Q: What surface does this antibody Fv cover on its target, exosome complex component CSL4 homolog (exos-1) from Caenorhabditis elegans?

Target: MLAETLVAPGDKVLDAIGEYRMGKGLYEANRRIFASVAGFVNVYGFRDKSDNLVQVIEVRRSEDQLDNELLPFHGAIVTAKVMAVGLRFAKCDIISIGDKVYKKRFSALLPKKKLRPLEPELSEPFKNFVRPNDYILAKVCEDAEIKDKFVLSIAEDELGVVLCRGRFGEPMQKVDWNTVVSTRTGKTEPRKMAKVPQKCTLPTQSVA

Starting binder: VH: EVQLVQSGAEVKKPGESLKISCKASGYSFTSYIIGWVRQMPGKGLEWMGIIYPGDSDTNYAGKFKDQVTISADKSISTAYLQWSSLKASDTAMYYCARFYENWYSYFDYWGQGTLVTVSS VL: DIQMTQSPSSLSASVGDRVTITCRASQDISSHLNWYQQKPGKAPKLLIYAASSLQSGVPSRFSGSGSGTDFTFTISSLQPEDIATYYCQQEYETPTTFGQGTKVEIK

Predicted complex (target, then binder):
Amino acid sequence: MLAETLVAPGDKVLDAIGEYRMGKGLYEANRRIFASVAGFVNVYGFRDKSDNLVQVIEVRRSEDQLDNELLPFHGAIVTAKVMAVGLRFAKCDIISIGDKVYKKRFSALLPKKKLRPLEPELSEPFKNFVRPNDYILAKVCEDAEIKDKFVLSIAEDELGVVLCRGRFGEPMQKVDWNTVVSTRTGKTEPRKMAKVPQKCTLPTQSVA
Amino acid sequence: EVQLVQSGAEVKKPGESLKISCKASGYSFTSYIIGWVRQMPGKGLEWMGIIYPGDSDTNYAGKFKDQVTISADKSISTAYLQWSSLKASDTAMYYCARFYENWYSYFDYWGQGTLVTVSS
Amino acid sequence: DIQMTQSPSSLSASVGDRVTITCRASQDISSHLNWYQQKPGKAPKLLIYAASSLQSGVPSRFSGSGSGTDFTFTISSLQPEDIATYYCQQEYETPTTFGQGTKVEIK
Repeated sequence: MLAETLVAPGDKVLDAIGEYRMGKGLYEANRRIFASVAGFVNVYGFRDKSDNLVQVIEVRRSEDQLDNELLPFHGAIVTAKVMAVGLRFAKCDIISIGDKVYKKRFSALLPKKKLRPLEPELSEPFKNFVRPNDYILAKVCEDAEIKDKFVLSIAEDELGVVLCRGRFGEPMQKVDWNTVVSTRTGKTEPRKMAKVPQKCTLPTQSVA
Repeated sequence: EVQLVQSGAEVKKPGESLKISCKASGYSFTSYIIGWVRQMPGKGLEWMGIIYPGDSDTNYAGKFKDQVTISADKSISTAYLQWSSLKASDTAMYYCARFYENWYSYFDYWGQGTLVTVSS
Repeated sequence: DIQMTQSPSSLSASVGDRVTITCRASQDISSHLNWYQQKPGKAPKLLIYAASSLQSGVPSRFSGSGSGTDFTFTISSLQPEDIATYYCQQEYETPTTFGQGTKVEIK
């Protein structure tokens, strides 16, 4: 399960690693990914030596969730859960900043104008980009009209959906930058997926 | 005081065009969504679509996409609902309403409605 | 699209009665549910947002509860001026959708 859900050793986390780098608390069997420890699933972004934004999936123990005095700040890369999708905003909870998972959730809004970098005529429904219960990699930014909530952007190619579930709770698999597929039904859904640089070697080692 | 004042009732024939208006006052027009809601005689409420006047972004319910045009003129704080060719089935009451969108969202102020009657 | 189903479609009750209307969403919408009142010949009026939060100026006899898929709207003591059709609306996901309405009449 995603960042809010505890898993036990042996629980299946993913049907395939995909473009993630495997972090701690996971192991692979028959191309499926399982929890090796009890904890919660987390996905975070980190920049490697080439300044590429790498997506790391891990399982963290409950006691590793410490109070963090560092609030989300402008320019920070965060992991957020989409809680609802409105007409002009998605409502999100910020879960983590980098590899540091917050004990407290921070409310944030993802404006429609922050879905893509160029949008002179945005005719696509908001739901083609993100849906409730998606996990996104996003950048904290500011908005002149929104003062009482953090504001997020997924406009950069490296930002967007990193983990999502289908109608049966099954992990969805990335097909391309705008499409996921259900491992159970084979049906596709549109999403704005976070892109992974093509030069990345498939991870076989832990990220430091 | 927030007010939405709609244009008056219309009697039209099939095939005619029509543009009805919703004039807003008492708030920053460009800062809130205006939505259009249809109510057919004796029936419930149907969301037709919205406009955000600040950038003219529109979104339509699927059944109304390509059937109507929603627009706004921010210089006069007015939103519009427009048909290029009316059908008898367009006979209904049409409401404009302001949509407050934040963590929780809702239609907080409604116009008085515009009755459109389309008959031969 | 998320479908909203209200029950009953109509009801008749006496002044002073407790009135209960239910609304079911076709999927979990958390607490993203609103209730509107439409009196005969008038525009709708927001009564309740966020499933249970009373809009300013709305009498306390109106209340809402629920989360997930099942929601309840209650009038604790029906008054003559409460004759109206009541609508639920989800704002969890675009397109926002309304229930079909519940007509409340006095016996």

A: It covers strands and loops around Met83 to Asp93, where hydrophobic Leu87 and Phe89 lie among positively charged Arg88 and Lys91. Target residues have no prefix, while H: and L: mark the binder's heavy and light chains, each numbered sequentially. All structures and outcomes here are computed predictions, so experiments might show something different.

Q: Is the H:tryptophan 103 to histidine candidate worse at binding than the starting design, our incumbent?

A: Yes, it is predicted to be far worse. In CDR-H3, H:Trp103 rests against Met83, Lys91, Cys92, Ser107 and Lys149. The smaller, more polar histidine may cover that patch poorly, but its placement is uncertain.

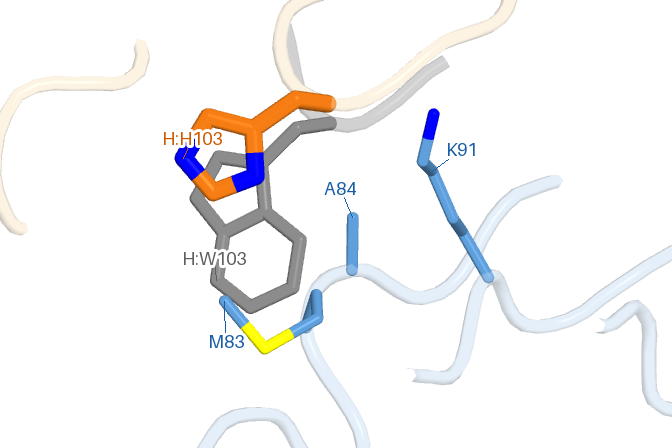
H:tryptophan 103 to histidine, with the old binder overlaid on the new pose, the old side chain gray, the new one orange, and target residues Met83, Ala84 and Lys91 blue. Only one of the repeated predictions is pictured each time, with dashes for its possible hydrogen bonds; the text counts only contacts that most of the models share.

Q: Does the antibody bind worse than the incumbent after H:tryptophan 103 to isoleucine?

A: Yes, it is expected to bind worse. Isoleucine is hydrophobic but lacks a broad, flat ring, suggesting that hydrophobicity alone is insufficient here. No reliable structure confirms this.

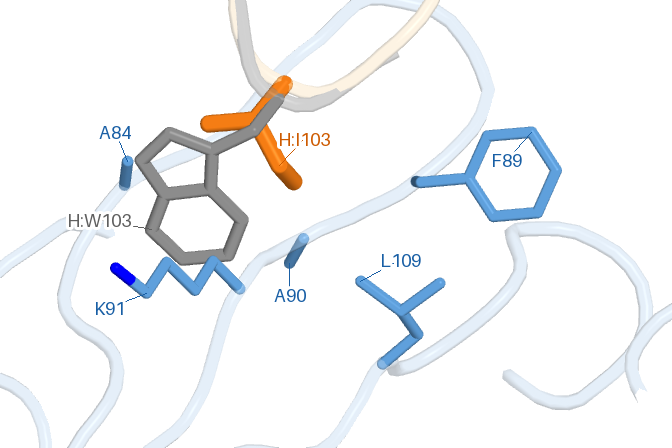
H:tryptophan 103 to isoleucine, overlaid on the new pose with Ala84, Phe89, Lys91 and Leu109.

Q: What does H:aspartate 57 to glutamate do to binding strength?

A: Predicted strength decreases. H:Asp57 in CDR-H2 forms salt bridges with Arg88 and Lys112. Glutamate keeps the charge, so its extra length may spoil the geometry, although its position is unresolved.

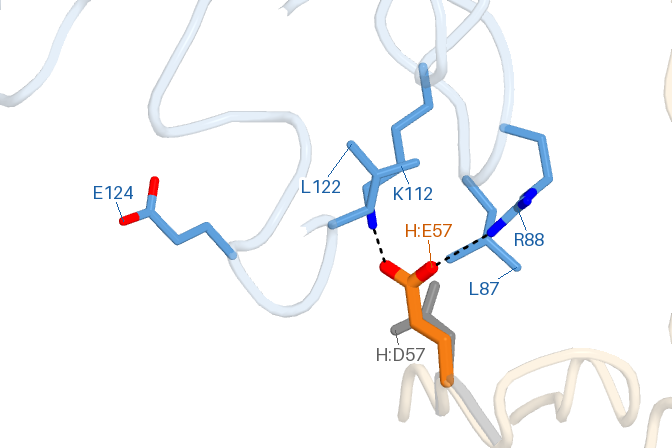
H:aspartate 57 to glutamate, overlaid on the new pose with Leu87, Arg88 and Lys112.

Q: Is the H:tryptophan 103 to tyrosine candidate worse than the incumbent?

A: No, it is predicted to be better and becomes the incumbent. H:Tyr103 sits away from tryptophan's patch: its backbone hydrogen-bonds to Lys127 and the Val85 backbone, and it lies against Lys127, Arg131 and Pro132. The binder appears to shift, so the gain is hard to assign to any one contact.

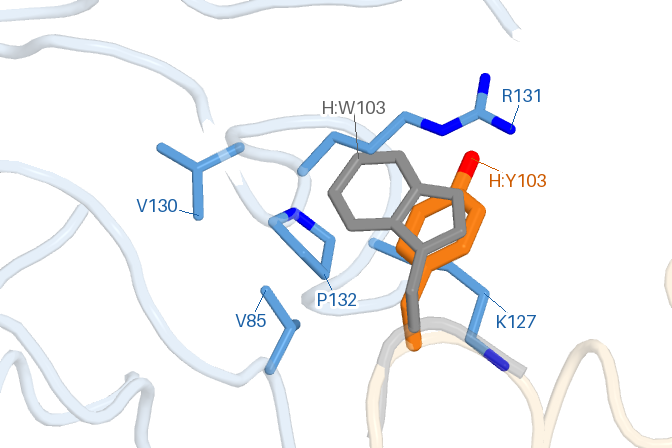
H:tryptophan 103 to tyrosine, overlaid on the new pose with Val85, Lys127, Arg131 and Pro132.

Q: Does the antibody bind worse after L:tyrosine 92 to tryptophan?

A: Yes, modelled binding is much worse. In the incumbent, this CDR-L3 tyrosine touches Pro125 and hydrogen-bonds to Asn128. Tryptophan adds bulk and removes the hydroxyl; either could matter, but the candidate cannot be placed reliably.

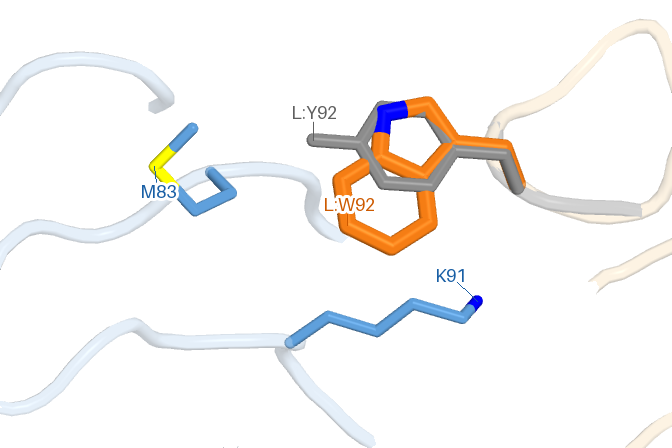
L:tyrosine 92 to tryptophan, overlaid on the new pose with Met83 and Lys91.

Q: How does H:tyrosine 52 to glutamine affect binding strength?

A: Computed strength falls sharply. H:Tyr52 in CDR-H2 lies against Arg88, and aromatic rings suit arginine's flat, charged end. Glutamine probably cannot replace that surface, though its own contacts are uncertain.

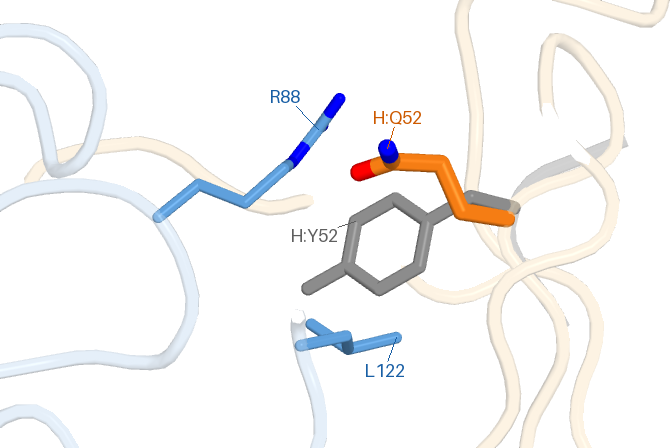
H:tyrosine 52 to glutamine, overlaid on the new pose with Arg88 and Leu122.

Q: Is the candidate combining H:tyrosine 103 to glutamate and L:histidine 32 to isoleucine worse than the incumbent?

A: Yes, far worse in the prediction. It removes the ring lying against Lys127, Arg131 and Pro132, along with the CDR-L1 histidine that touches and hydrogen-bonds to Lys127. Neither replacement has a dependable position, and neither mutation can be blamed alone.

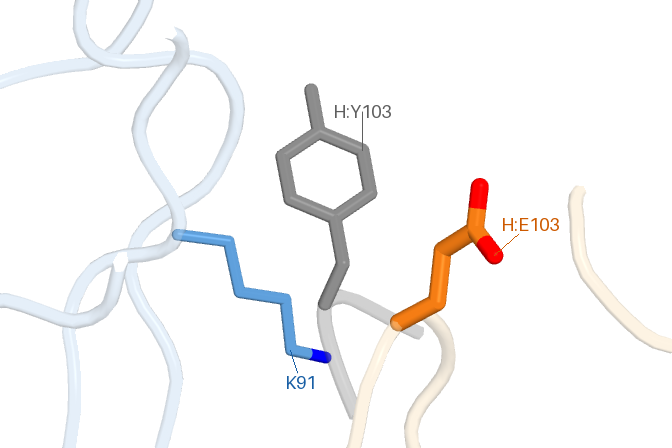
H:tyrosine 103 to glutamate, overlaid on the new pose with Lys91.

Q: Does the antibody bind worse after L:histidine 32 to tyrosine together with L:threonine 96 to tyrosine?

A: No, it is predicted to bind far better, and both mutations join the incumbent. Where L:His32 meets Lys127, L:Tyr32 lies across Met83, Ala84 and Lys91. In CDR-L3, L:Thr96 has no consistent contact, while L:Tyr96 grazes Gly86.

Elsewhere, H:Glu101 loses its packing against Gly86 and Leu87. H:Tyr103 now sits against Lys91, Ser107 and Lys149, hydrogen-bonding to Asp93 and, through its backbone, to Lys91. The new rings may settle the binder over the strands, but their separate contributions are unknown.

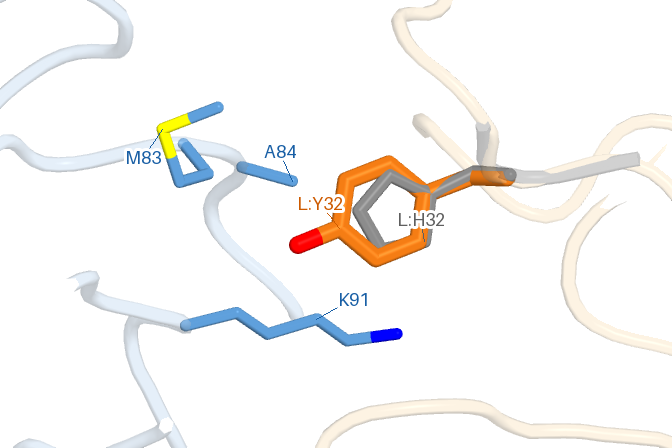
L:histidine 32 to tyrosine, overlaid on the new pose with Met83, Ala84 and Lys91.

Q: What is the impact of H:tyrosine 103 to lysine?

A: Predicted binding strength drops steeply. The mutation removes the ring beside Lys91, Ser107 and Lys149, and may cost the hydrogen bond to Asp93. The target's lysines could also repel the new charge, although the resulting arrangement is unclear.

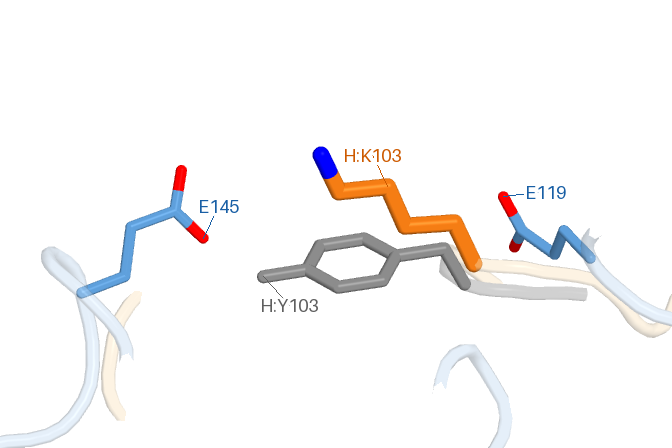
H:tyrosine 103 to lysine, overlaid on the new pose with Glu119 and Glu145.

Q: Is the H:asparagine 102 to lysine candidate worse than the incumbent?

A: Yes, its computed binding is worse. H:Asn102 in CDR-H3 only brushes Lys91, Leu109, Asp148 and Lys149, whereas lysine leans on Phe89 and Leu109. H:Asp57 gains contact with Leu122, and H:Tyr103 with Leu109. However, Lys91 loses its salt bridge with L:Glu91 and its hydrogen bond to the H:Tyr103 backbone, and H:Glu101 leaves Phe89. The disruption around Lys91 plausibly outweighs the added packing.

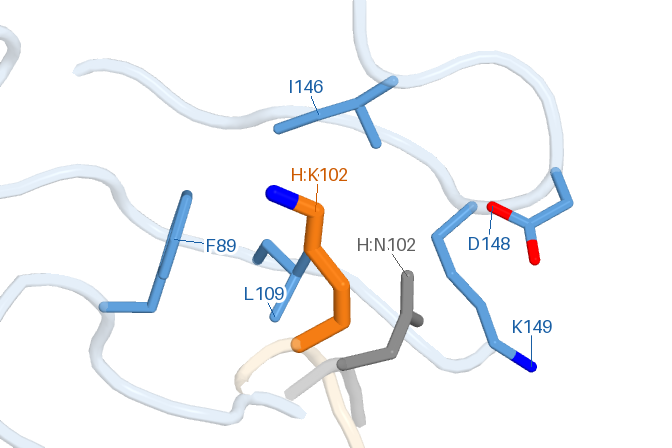
H:asparagine 102 to lysine, with Phe89, Leu109, Asp148 and Lys149.

Q: Does the antibody bind worse after H:isoleucine 33 to tryptophan?

A: No, it is expected to bind better, and this candidate becomes the incumbent. H:Ile33 in CDR-H1 has no lasting target contact in the preceding incumbent, while tryptophan reaches Leu87 and Arg88. H:Phe99 and H:Glu101 gain contact with Leu87 as H:Tyr52 loses it, and H:Glu101 gains a hydrogen bond to the Arg88 backbone. The larger ring seems to fill space beside this loop.

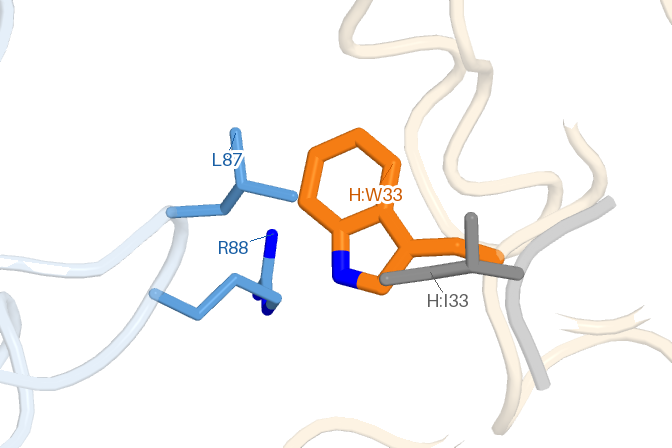
H:isoleucine 33 to tryptophan, with Leu87 and Arg88.

Q: How does H:isoleucine 50 to glutamine affect binding strength?

A: Predicted strength is about the same, so the incumbent stays. Both side chains touch Leu87 from CDR-H2, although H:Phe99 loses its Leu87 contact. Glutamine's methylene groups may supply enough of isoleucine's surface.

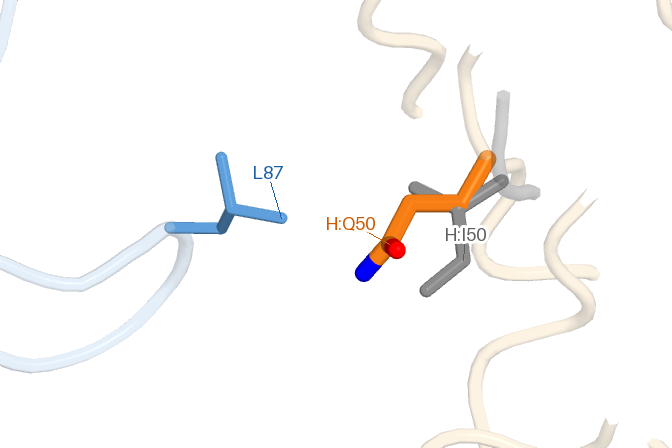
H:isoleucine 50 to glutamine, with Leu87.

Q: Is the candidate with H:aspartate 57 to tyrosine and L:tyrosine 92 to methionine worse than the incumbent?

A: Yes, it is modelled as worse. H:Asp57 only skims Arg88 here, and its replacement rests on Leu122. L:Met92 keeps the tyrosine's contacts with Ala84 and Pro132. Arg88 gains a hydrogen bond with H:Tyr52 but loses its salt bridge with H:Asp55. That may be a poor trade, though the two mutations' effects cannot be separated.

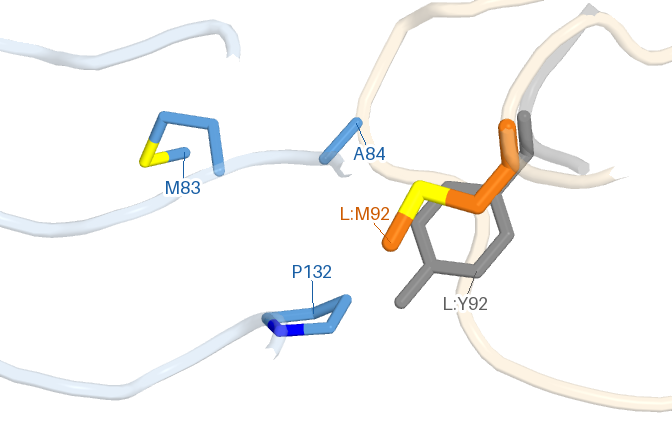
L:tyrosine 92 to methionine, with Met83, Ala84 and Pro132.

Q: Does the antibody bind worse after H:asparagine 102 to tryptophan?

A: Yes, it is predicted to bind far worse. The incumbent's H:Asn102 hydrogen-bonds to Asp148. Tryptophan instead spreads over Leu109, Ile146, Asp148 and Lys149, and H:Tyr103 gains contact with Leu109. Covering charged groups while losing that bond may be costly, but the contacts do not fully explain so large a drop.

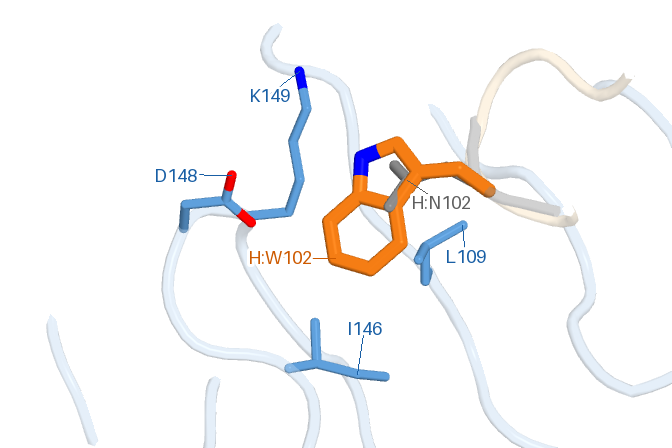
H:asparagine 102 to tryptophan, with Leu109, Ile146, Asp148 and Lys149.

Q: Which design ranks highest overall?

A: The one carrying H:isoleucine 33 to tryptophan, H:tryptophan 103 to tyrosine, L:histidine 32 to tyrosine and L:threonine 96 to tyrosine. It is predicted to bind far better than the start, with a confidently modelled interface.

Its sequence: VH: EVQLVQSGAEVKKPGESLKISCKASGYSFTSYWIGWVRQMPGKGLEWMGIIYPGDSDTNYAGKFKDQVTISADKSISTAYLQWSSLKASDTAMYYCARFYENYYSYFDYWGQGTLVTVSS VL: DIQMTQSPSSLSASVGDRVTITCRASQDISSYLNWYQQKPGKAPKLLIYAASSLQSGVPSRFSGSGSGTDFTFTISSLQPEDIATYYCQQEYETPYTFGQGTKVEIK

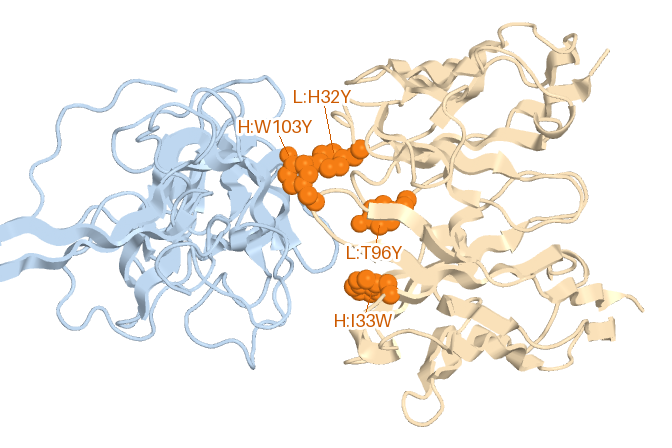
The whole final complex, with the target pale blue, the binder pale orange and side chains that differ from the start as orange spheres.

Q: What does this target want from a binder?

A: The predictions favor a largely aromatic enclosure for the Leu87 and Arg88 loop. H:Trp33 touches both residues, while H:Phe99, L:Tyr96 and H:Ile50 help surround Leu87, with glutamine tolerated in place of that isoleucine. Arg88 meets the ring of H:Tyr52 and the charge of H:Asp55, and H:Glu101 hydrogen-bonds to the loop's backbone.

On the strands, they favor tyrosines and polar partners around Lys91. H:Tyr103 lies against it and bonds to Asp93, L:Glu91 supplies a salt bridge, and H:Ser105 adds a hydrogen bond. L:Tyr32 covers Met83, Ala84 and Lys91, though its benefit is seen only together with L:Tyr96. L:Tyr92 covers Ala84 and Pro132.

They disfavor histidine, isoleucine or lysine at H:103, glutamine at H:52, glutamate at H:57 and tryptophan at L:92, although those structures are uncertain. At H:102 they favor small, neutral asparagine over lysine or tryptophan, whose extra packing comes with the loss of polar bonds.